# Editing a nanobody against an RNase H type-1 domain

The nanobody covers a largely helical surface, bordered by strands and loops, on an RNase H type-1 domain-containing protein from Sphingomonadales. Leucines and alanines lie there among histidines and charged residues. All structures and binding effects here are computed, not measured.

Target sequence: MVAALAQRSLRLSRLKVYFDGGLRPEGMETAVVIRGEAHVRRDLGPGTSMDAEWLALLHAVALTRAIGWDAVVLIGDSAAVVAQANGVVRARGGDARHHAAFVEATAGQGPRVRYVKRAQNLAGGALARLHER

Starting nanobody: QVQLQESGGGLVQPGGSLRLSCTASESISSLYWIGWYRQISGKERELVARIYSSGDITDYSDSVKGRFTITRDNTKNTVYLQMNSLKRGDTAVYYCNALKLTAVGLLGIWGQGTQVTVSS

Folding the sequences together gives this model.
Amino acid sequence: MVAALAQRSLRLSRLKVYFDGGLRPEGMETAVVIRGEAHVRRDLGPGTSMDAEWLALLHAVALTRAIGWDAVVLIGDSAAVVAQANGVVRARGGDARHHAAFVEATAGQGPRVRYVKRAQNLAGGALARLHER
Amino acid sequence: QVQLQESGGGLVQPGGSLRLSCTASESISSLYWIGWYRQISGKERELVARIYSSGDITDYSDSVKGRFTITRDNTKNTVYLQMNSLKRGDTAVYYCNALKLTAVGLLGIWGQGTQVTVSS
């Protein structure tokens, strides 16, 4: 009884995982915030803000595989990337390649992806703190 | 751990040609992308050309379209940048770069760079 109730409680609450991409002179960077901890990659090469955001989503997919994608929600502040990841808007050009990589990485059964305003994106805060000097 | 080795840089006259090579220490078909970036003295690194693992999608900067061609040879784990009709403005350090999607995230890999100098 107690173990079953604890199991159901965990399944009713998805872990929020924030992702954000950034551009710097030295290259693209990504941040993923899981349980308050920032996971950062830097120096990923020149690219667009859309490239960086997609790479951040792919970064979050990789880090959450072991947790289980049915137990998480991935949260970003690019409405375009979120809509493309959810299949609401068709990805085109280079974004189509990123979307294909997302589908392949998740075998079509990936985590839920949700939008938040930039001010509410913890991963954006993590990237900003890297550059506060 | 993936390593990239560049070769083919050098000095060439305007209008001349060079071919750069970049050999990876593992299969290039397992990389998300592989390609070439350059740094012109005093400027930030910029894309020249890159090719995605799925083969047919390439990105070129506008400044090199029609003059440069990226190709790959999966059997040699090598990508090539054929540079034709070289201009003085193409003088730069050319870097091979790759991105790998790993089980724990992203891995960006850079070569050490090769100098291309276009001068009479």

Numbering is sequential along each chain and follows no antibody scheme. Residues are the binder's unless assigned to the target. Each design edits the current lead, initially the starting nanobody.

## p.Tyr32Asp, p.Tyr52Arg and p.Ala103Phe

What does one edit in each binding loop (CDR) do? Predicted binding falls sharply. Tyr32 normally meets target Leu55, His98 and Ala101, Tyr52 lies against target Arg97, and Ala103 grazes target Ala62. The variant has no reliable placement. Arg52 might repel target Arg97, but no edit is isolated.

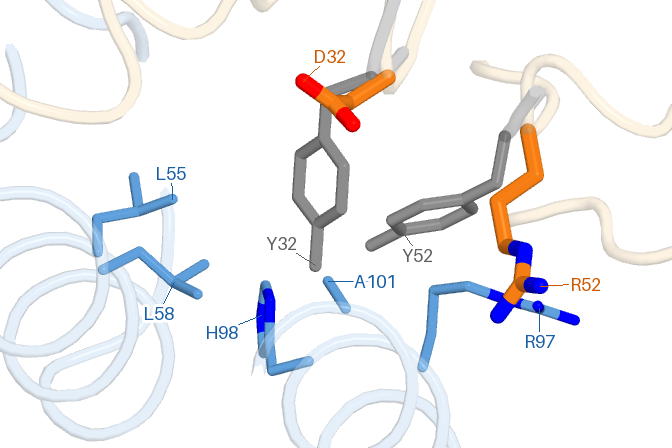
p.Tyr32Asp and p.Tyr52Arg overlaid on the earlier pose, with old side chains gray, new ones orange, and target residues, including Arg97 and His98, blue. Only one of the repeated predictions is pictured each time, with dashes for its possible hydrogen bonds; a bond that most other predictions lack is treated as absent in the text.

## p.Leu99Arg, p.Leu101Phe and p.Val104Ser

How do these CDR3 edits fare? They greatly underperform in silico. Leu99 rests on target Leu55 in the current lead, while Leu101 and Val104 only skim the surface. The new contacts are uncertain, though placing arginine's charge beside a leucine may be costly.

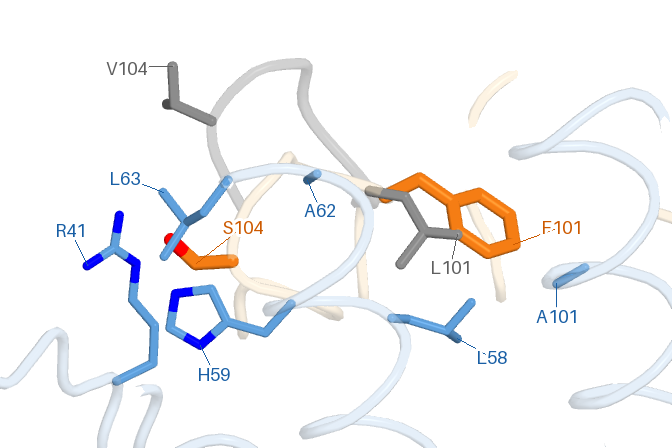
p.Leu101Phe and p.Val104Ser overlaid on the earlier pose near target Leu58, His59 and Ala62.

## p.Tyr32His

What happens with histidine in CDR1? Predicted binding is essentially unchanged, and Tyr32 stays. Histidine gives up tyrosine's packing but keeps the hydrogen bond to target His98, while Tyr37 gains one to the backbone of target Pro46. A smaller polar ring seems adequate.

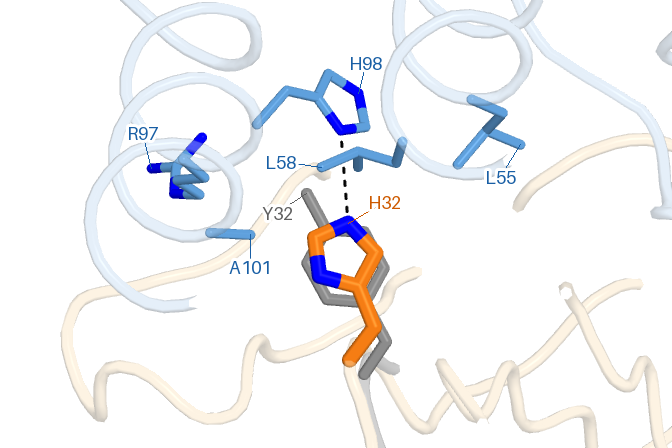
p.Tyr32His beside target Leu55, His98 and Ala101.

## p.Tyr32Arg

And with arginine there? The design is predicted to bind far more weakly. No dependable arrangement emerges to replace tyrosine's packing and hydrogen bond. A flexible, charged chain probably suits this partly nonpolar patch poorly.

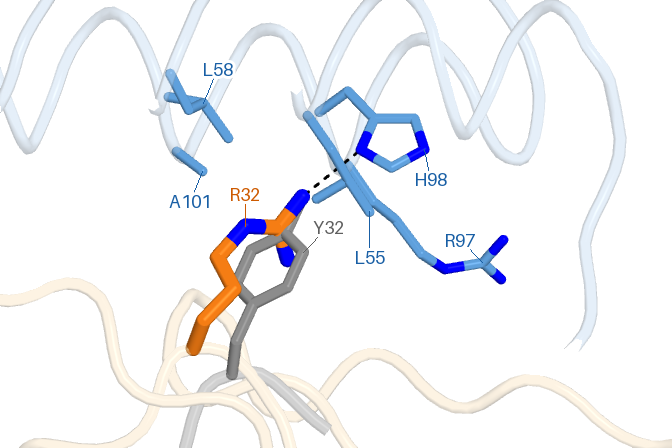
p.Tyr32Arg with target Leu55, Arg97 and His98.

## p.Leu106Ile

What follows from moving a side-chain branch in CDR3? The edit is predicted to boost binding, and this design becomes the current lead. Leucine contacts target Leu55 and His59, whereas isoleucine meets target Thr30, Arg41 and Leu44. The backbone hydrogen bond to target Arg41 survives. Branching nearer the backbone may fit the strand side of the site better.

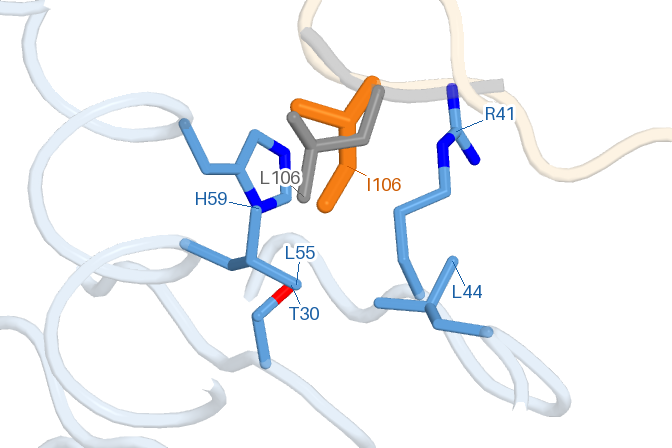
p.Leu106Ile among target Thr30, Arg41 and Leu44.

## p.Tyr32Asn, p.Ala103Val and p.Ile106Lys

How does this combination compare? It falls far behind in silico and cannot be placed reliably. Ala103 makes only glancing contact, so likelier causes are losing Tyr32's ring or putting a charge where Ile106 meets target Arg41 and Leu44.

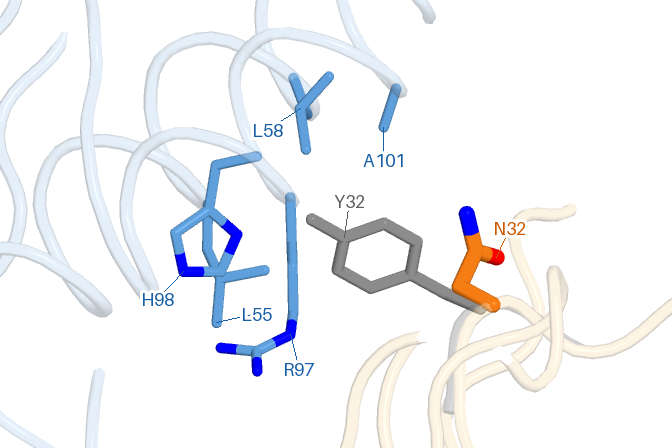
p.Tyr32Asn overlaid on the earlier pose near target Leu55 and His98.

## p.Tyr32Lys

What does lysine do at position 32? It is predicted to diminish binding greatly. Like tyrosine, it contacts target Leu55 and hydrogen-bonds to target His98, though it trades target Ala101 for Leu58. These similar contacts hardly explain the drop, which may reflect charge or flexibility.

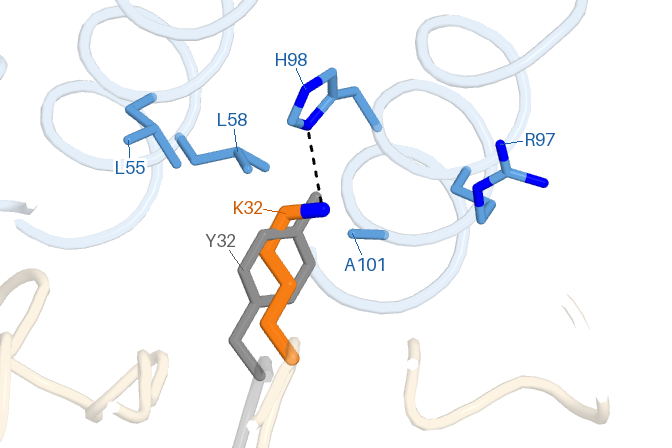
p.Tyr32Lys beside target Leu55, Leu58 and His98.

## p.Ile57Pro, p.Leu99Arg and p.Val104Ser

What comes of editing CDR2 and CDR3 together? Much weaker binding is predicted, with no trustworthy geometry. In the current lead, Ile57 touches target Arg97, and Leu99 sits against target Leu44 and Leu55. Proline could distort CDR2, and the other edits remove nonpolar surface, but their effects cannot be separated.

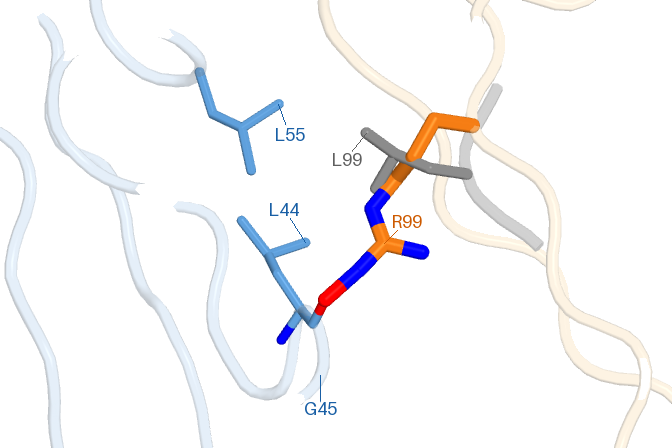
p.Leu99Arg with target Leu44, Gly45 and Leu55.

## p.Arg50Thr

How does threonine serve at this CDR2 position? The design underperforms badly in silico. Arg50 forms a salt bridge with target Asp51, whereas threonine makes no lasting contact, presumably lacking both reach and charge.

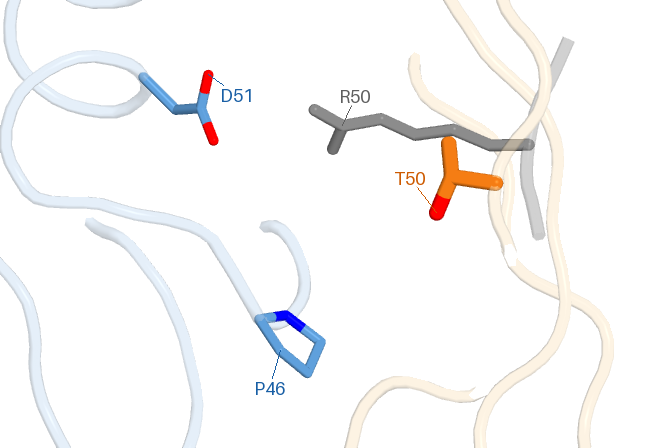
p.Arg50Thr near target Pro46 and Asp51.

## p.Tyr32Phe, p.Ile57Leu and p.Leu101Phe

What do these hydrophobic replacements do? Together they are predicted to diminish binding steeply. Phe32 lacks the hydrogen bond to target His98, and Leu57 loosens contact with target Arg97, although Phe101 settles against target Leu58 and Ala62. Elsewhere, Ser54 and Asp59 gain contacts, while Trp33 and Glu44 lose some and Arg50's salt bridge disappears, suggesting a shifted interface.

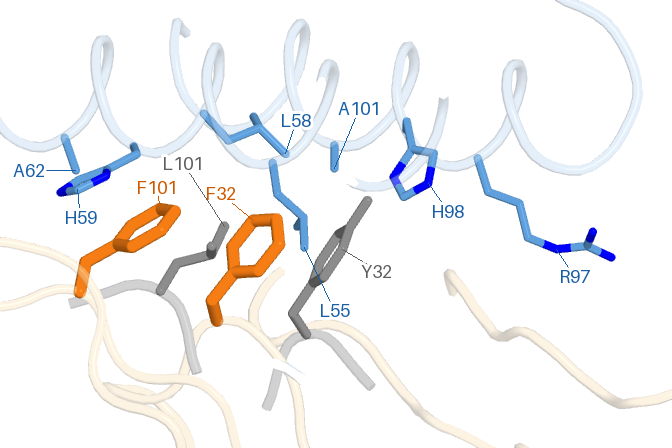
p.Tyr32Phe and p.Leu101Phe with target Leu58, Ala62 and His98.

## p.Gly108Val

What if this CDR3 glycine gains a side chain? Predicted binding drops a long way. Valine presses on target Leu44, which glycine only brushes, but Trp110 loses its hydrogen bond to the backbone of target Asp43. Ile106 shifts its packing from target Arg41 to Leu55, and Glu44 leaves target Pro25. The added bulk may displace its neighbours.

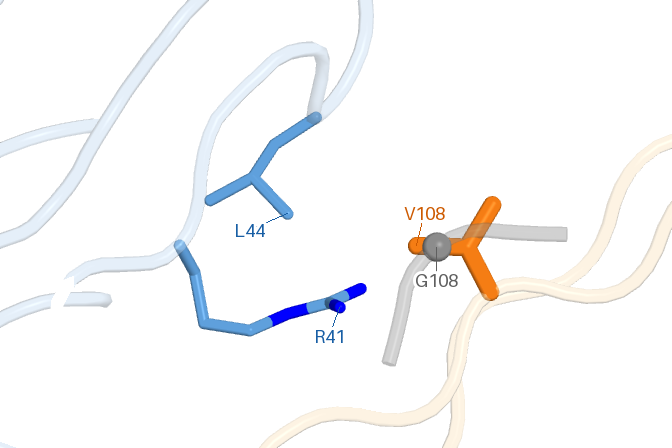
p.Gly108Val beside target Arg41 and Leu44.

## p.Arg50Ser

How does serine compare with arginine? This design is predicted to bind much more weakly, and its placement is unresolved. As with threonine, losing the salt bridge to target Asp51 is the likely cause.

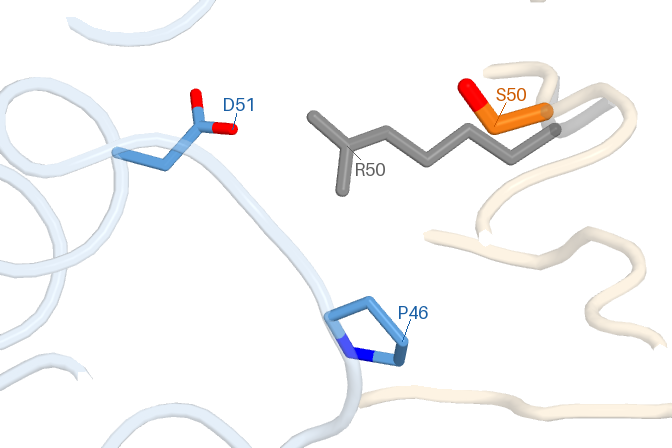
p.Arg50Ser overlaid on the earlier pose near target Pro46 and Asp51.

## p.Tyr32Phe

What happens when only Tyr32's hydroxyl goes? Computed binding weakens greatly. The ring still meets target His98 and Ala101, but the hydrogen bond and the contact with target Leu55 vanish. Alongside histidine and lysine, this suggests that the position needs both a ring and a hydrogen-bonding group.

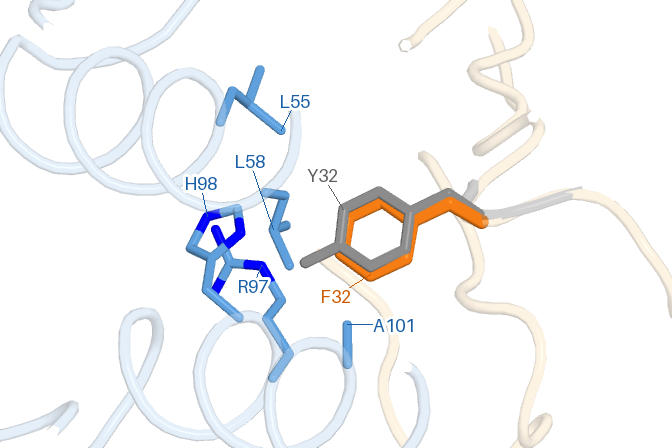
p.Tyr32Phe with target Leu55, His98 and Ala101.

## p.Asp56Gly

What is the effect of glycine in CDR2? It underperforms in silico. Neither residue consistently touches the target, so contacts do not explain the result.

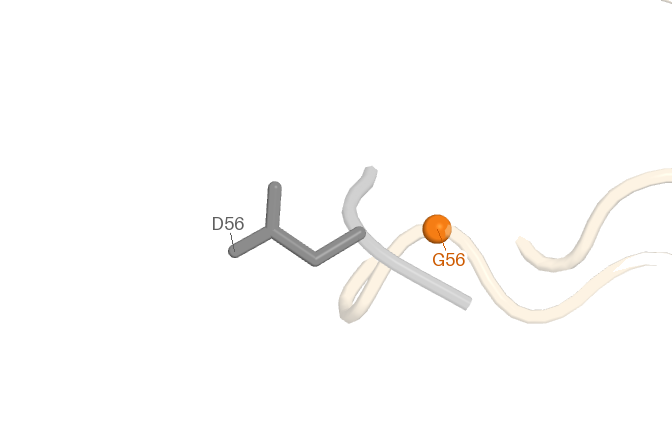
p.Asp56Gly, with no target residue close enough to draw.

## p.Asp59Glu, p.Thr102Val and p.Ile106Tyr

Where do these edits leave the design? It trails far behind in silico, without a credible bound arrangement. Asp59 and Thr102 have little or no contact to lose. Tyrosine may be too bulky for Ile106's place by target Thr30, Arg41 and Leu44, though it is not tested alone.

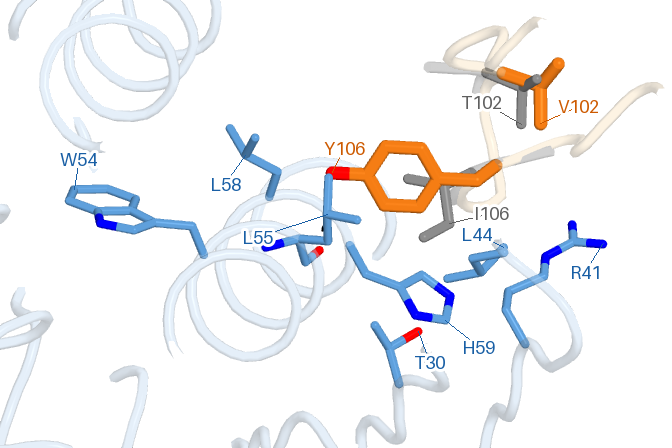
p.Ile106Tyr and p.Thr102Val with target Arg41, Leu44 and His59.

## p.Ile57Ala, p.Leu99Ile and p.Leu101Phe

What does reshaping these nonpolar side chains do? The design is predicted to bind far more tightly and becomes the current lead. Where Leu101 grazes target Leu58, Phe101 lies across target Leu58, His59 and Ala62. Ala57 still touches target Arg97, and Ile99 keeps target Leu44 but releases target Leu55, which Ile106 now reaches. Broader helix coverage plausibly helps, but Phe101 also appears in two much poorer designs, so the credit belongs to the combination.

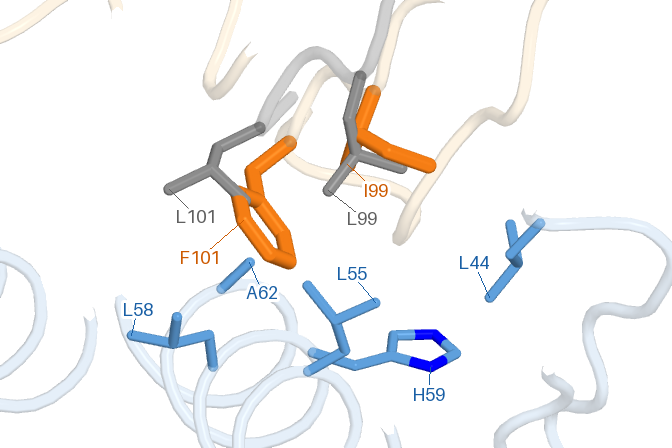
p.Leu101Phe and p.Leu99Ile with target Leu44, Leu58, His59 and Ala62.

## p.Ala103Pro

How does CDR3 respond to proline? Predicted binding holds about level, and the edit is not kept. Both residues merely skim target Ala62 and Leu63, consistent with a peripheral position.

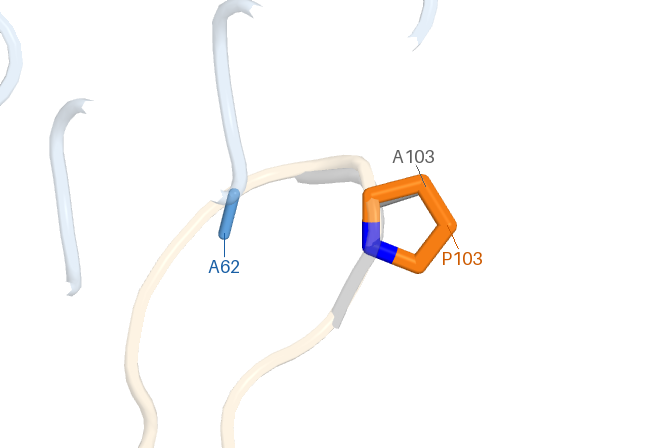
p.Ala103Pro beside target Ala62.

## p.Tyr32Gln, p.Ala57His and p.Ile99Thr

What results from these polar replacements? They are predicted to diminish binding severely, leaving the new contacts uncertain. Glutamine removes the ring lying against target Leu55, Leu58, His98 and Ala101, histidine adds bulk near target Arg97, and threonine offers target Leu44 less nonpolar surface. Any of these could contribute.

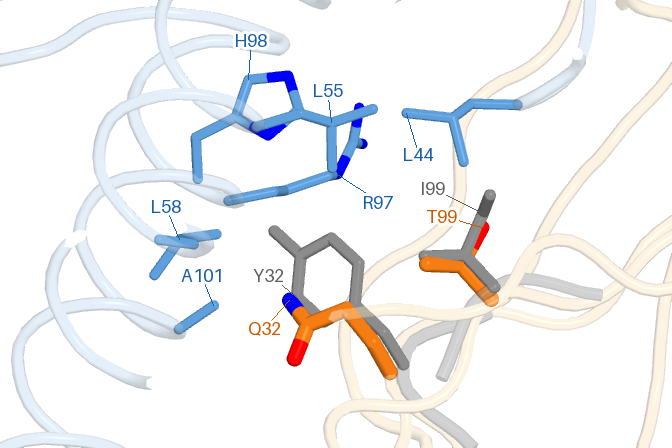
p.Tyr32Gln and p.Ile99Thr with target Leu44, Leu55 and His98.

## What this target wants

The best design carries p.Ile57Ala, p.Leu99Ile, p.Leu101Phe and p.Leu106Ile. It far outperforms the starting nanobody in silico, with a confidently modelled interface.

Final sequence: QVQLQESGGGLVQPGGSLRLSCTASESISSLYWIGWYRQISGKERELVARIYSSGDATDYSDSVKGRFTITRDNTKNTVYLQMNSLKRGDTAVYYCNAIKFTAVGILGIWGQGTQVTVSS

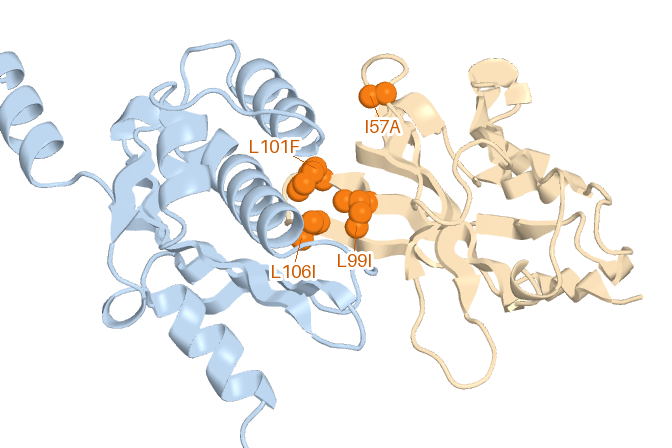
The final complex, with the target pale blue, the binder pale orange and the changed side chains as orange spheres.

The predictions favor a hydrogen-bonding ring at position 32, tyrosine or histidine, facing target His98, and arginine at 50 paired with target Asp51. In CDR3 they favor Ile99, Phe101 and Ile106 together, covering target Leu44 and the helix from Leu55 to Ala62. Trp33, Tyr52 and Ala57 add packing. Framework residues Tyr37, Glu44, Arg45 and Trp110 engage the target's loops, though no edit tests them.

The predictions argue against charged side chains or phenylalanine at 32, short polar ones at 50, glycine at 56 and valine's bulk at 108. Charged or polar replacements at 99 and 106 also look unfavorable, although that evidence comes only from combined edits.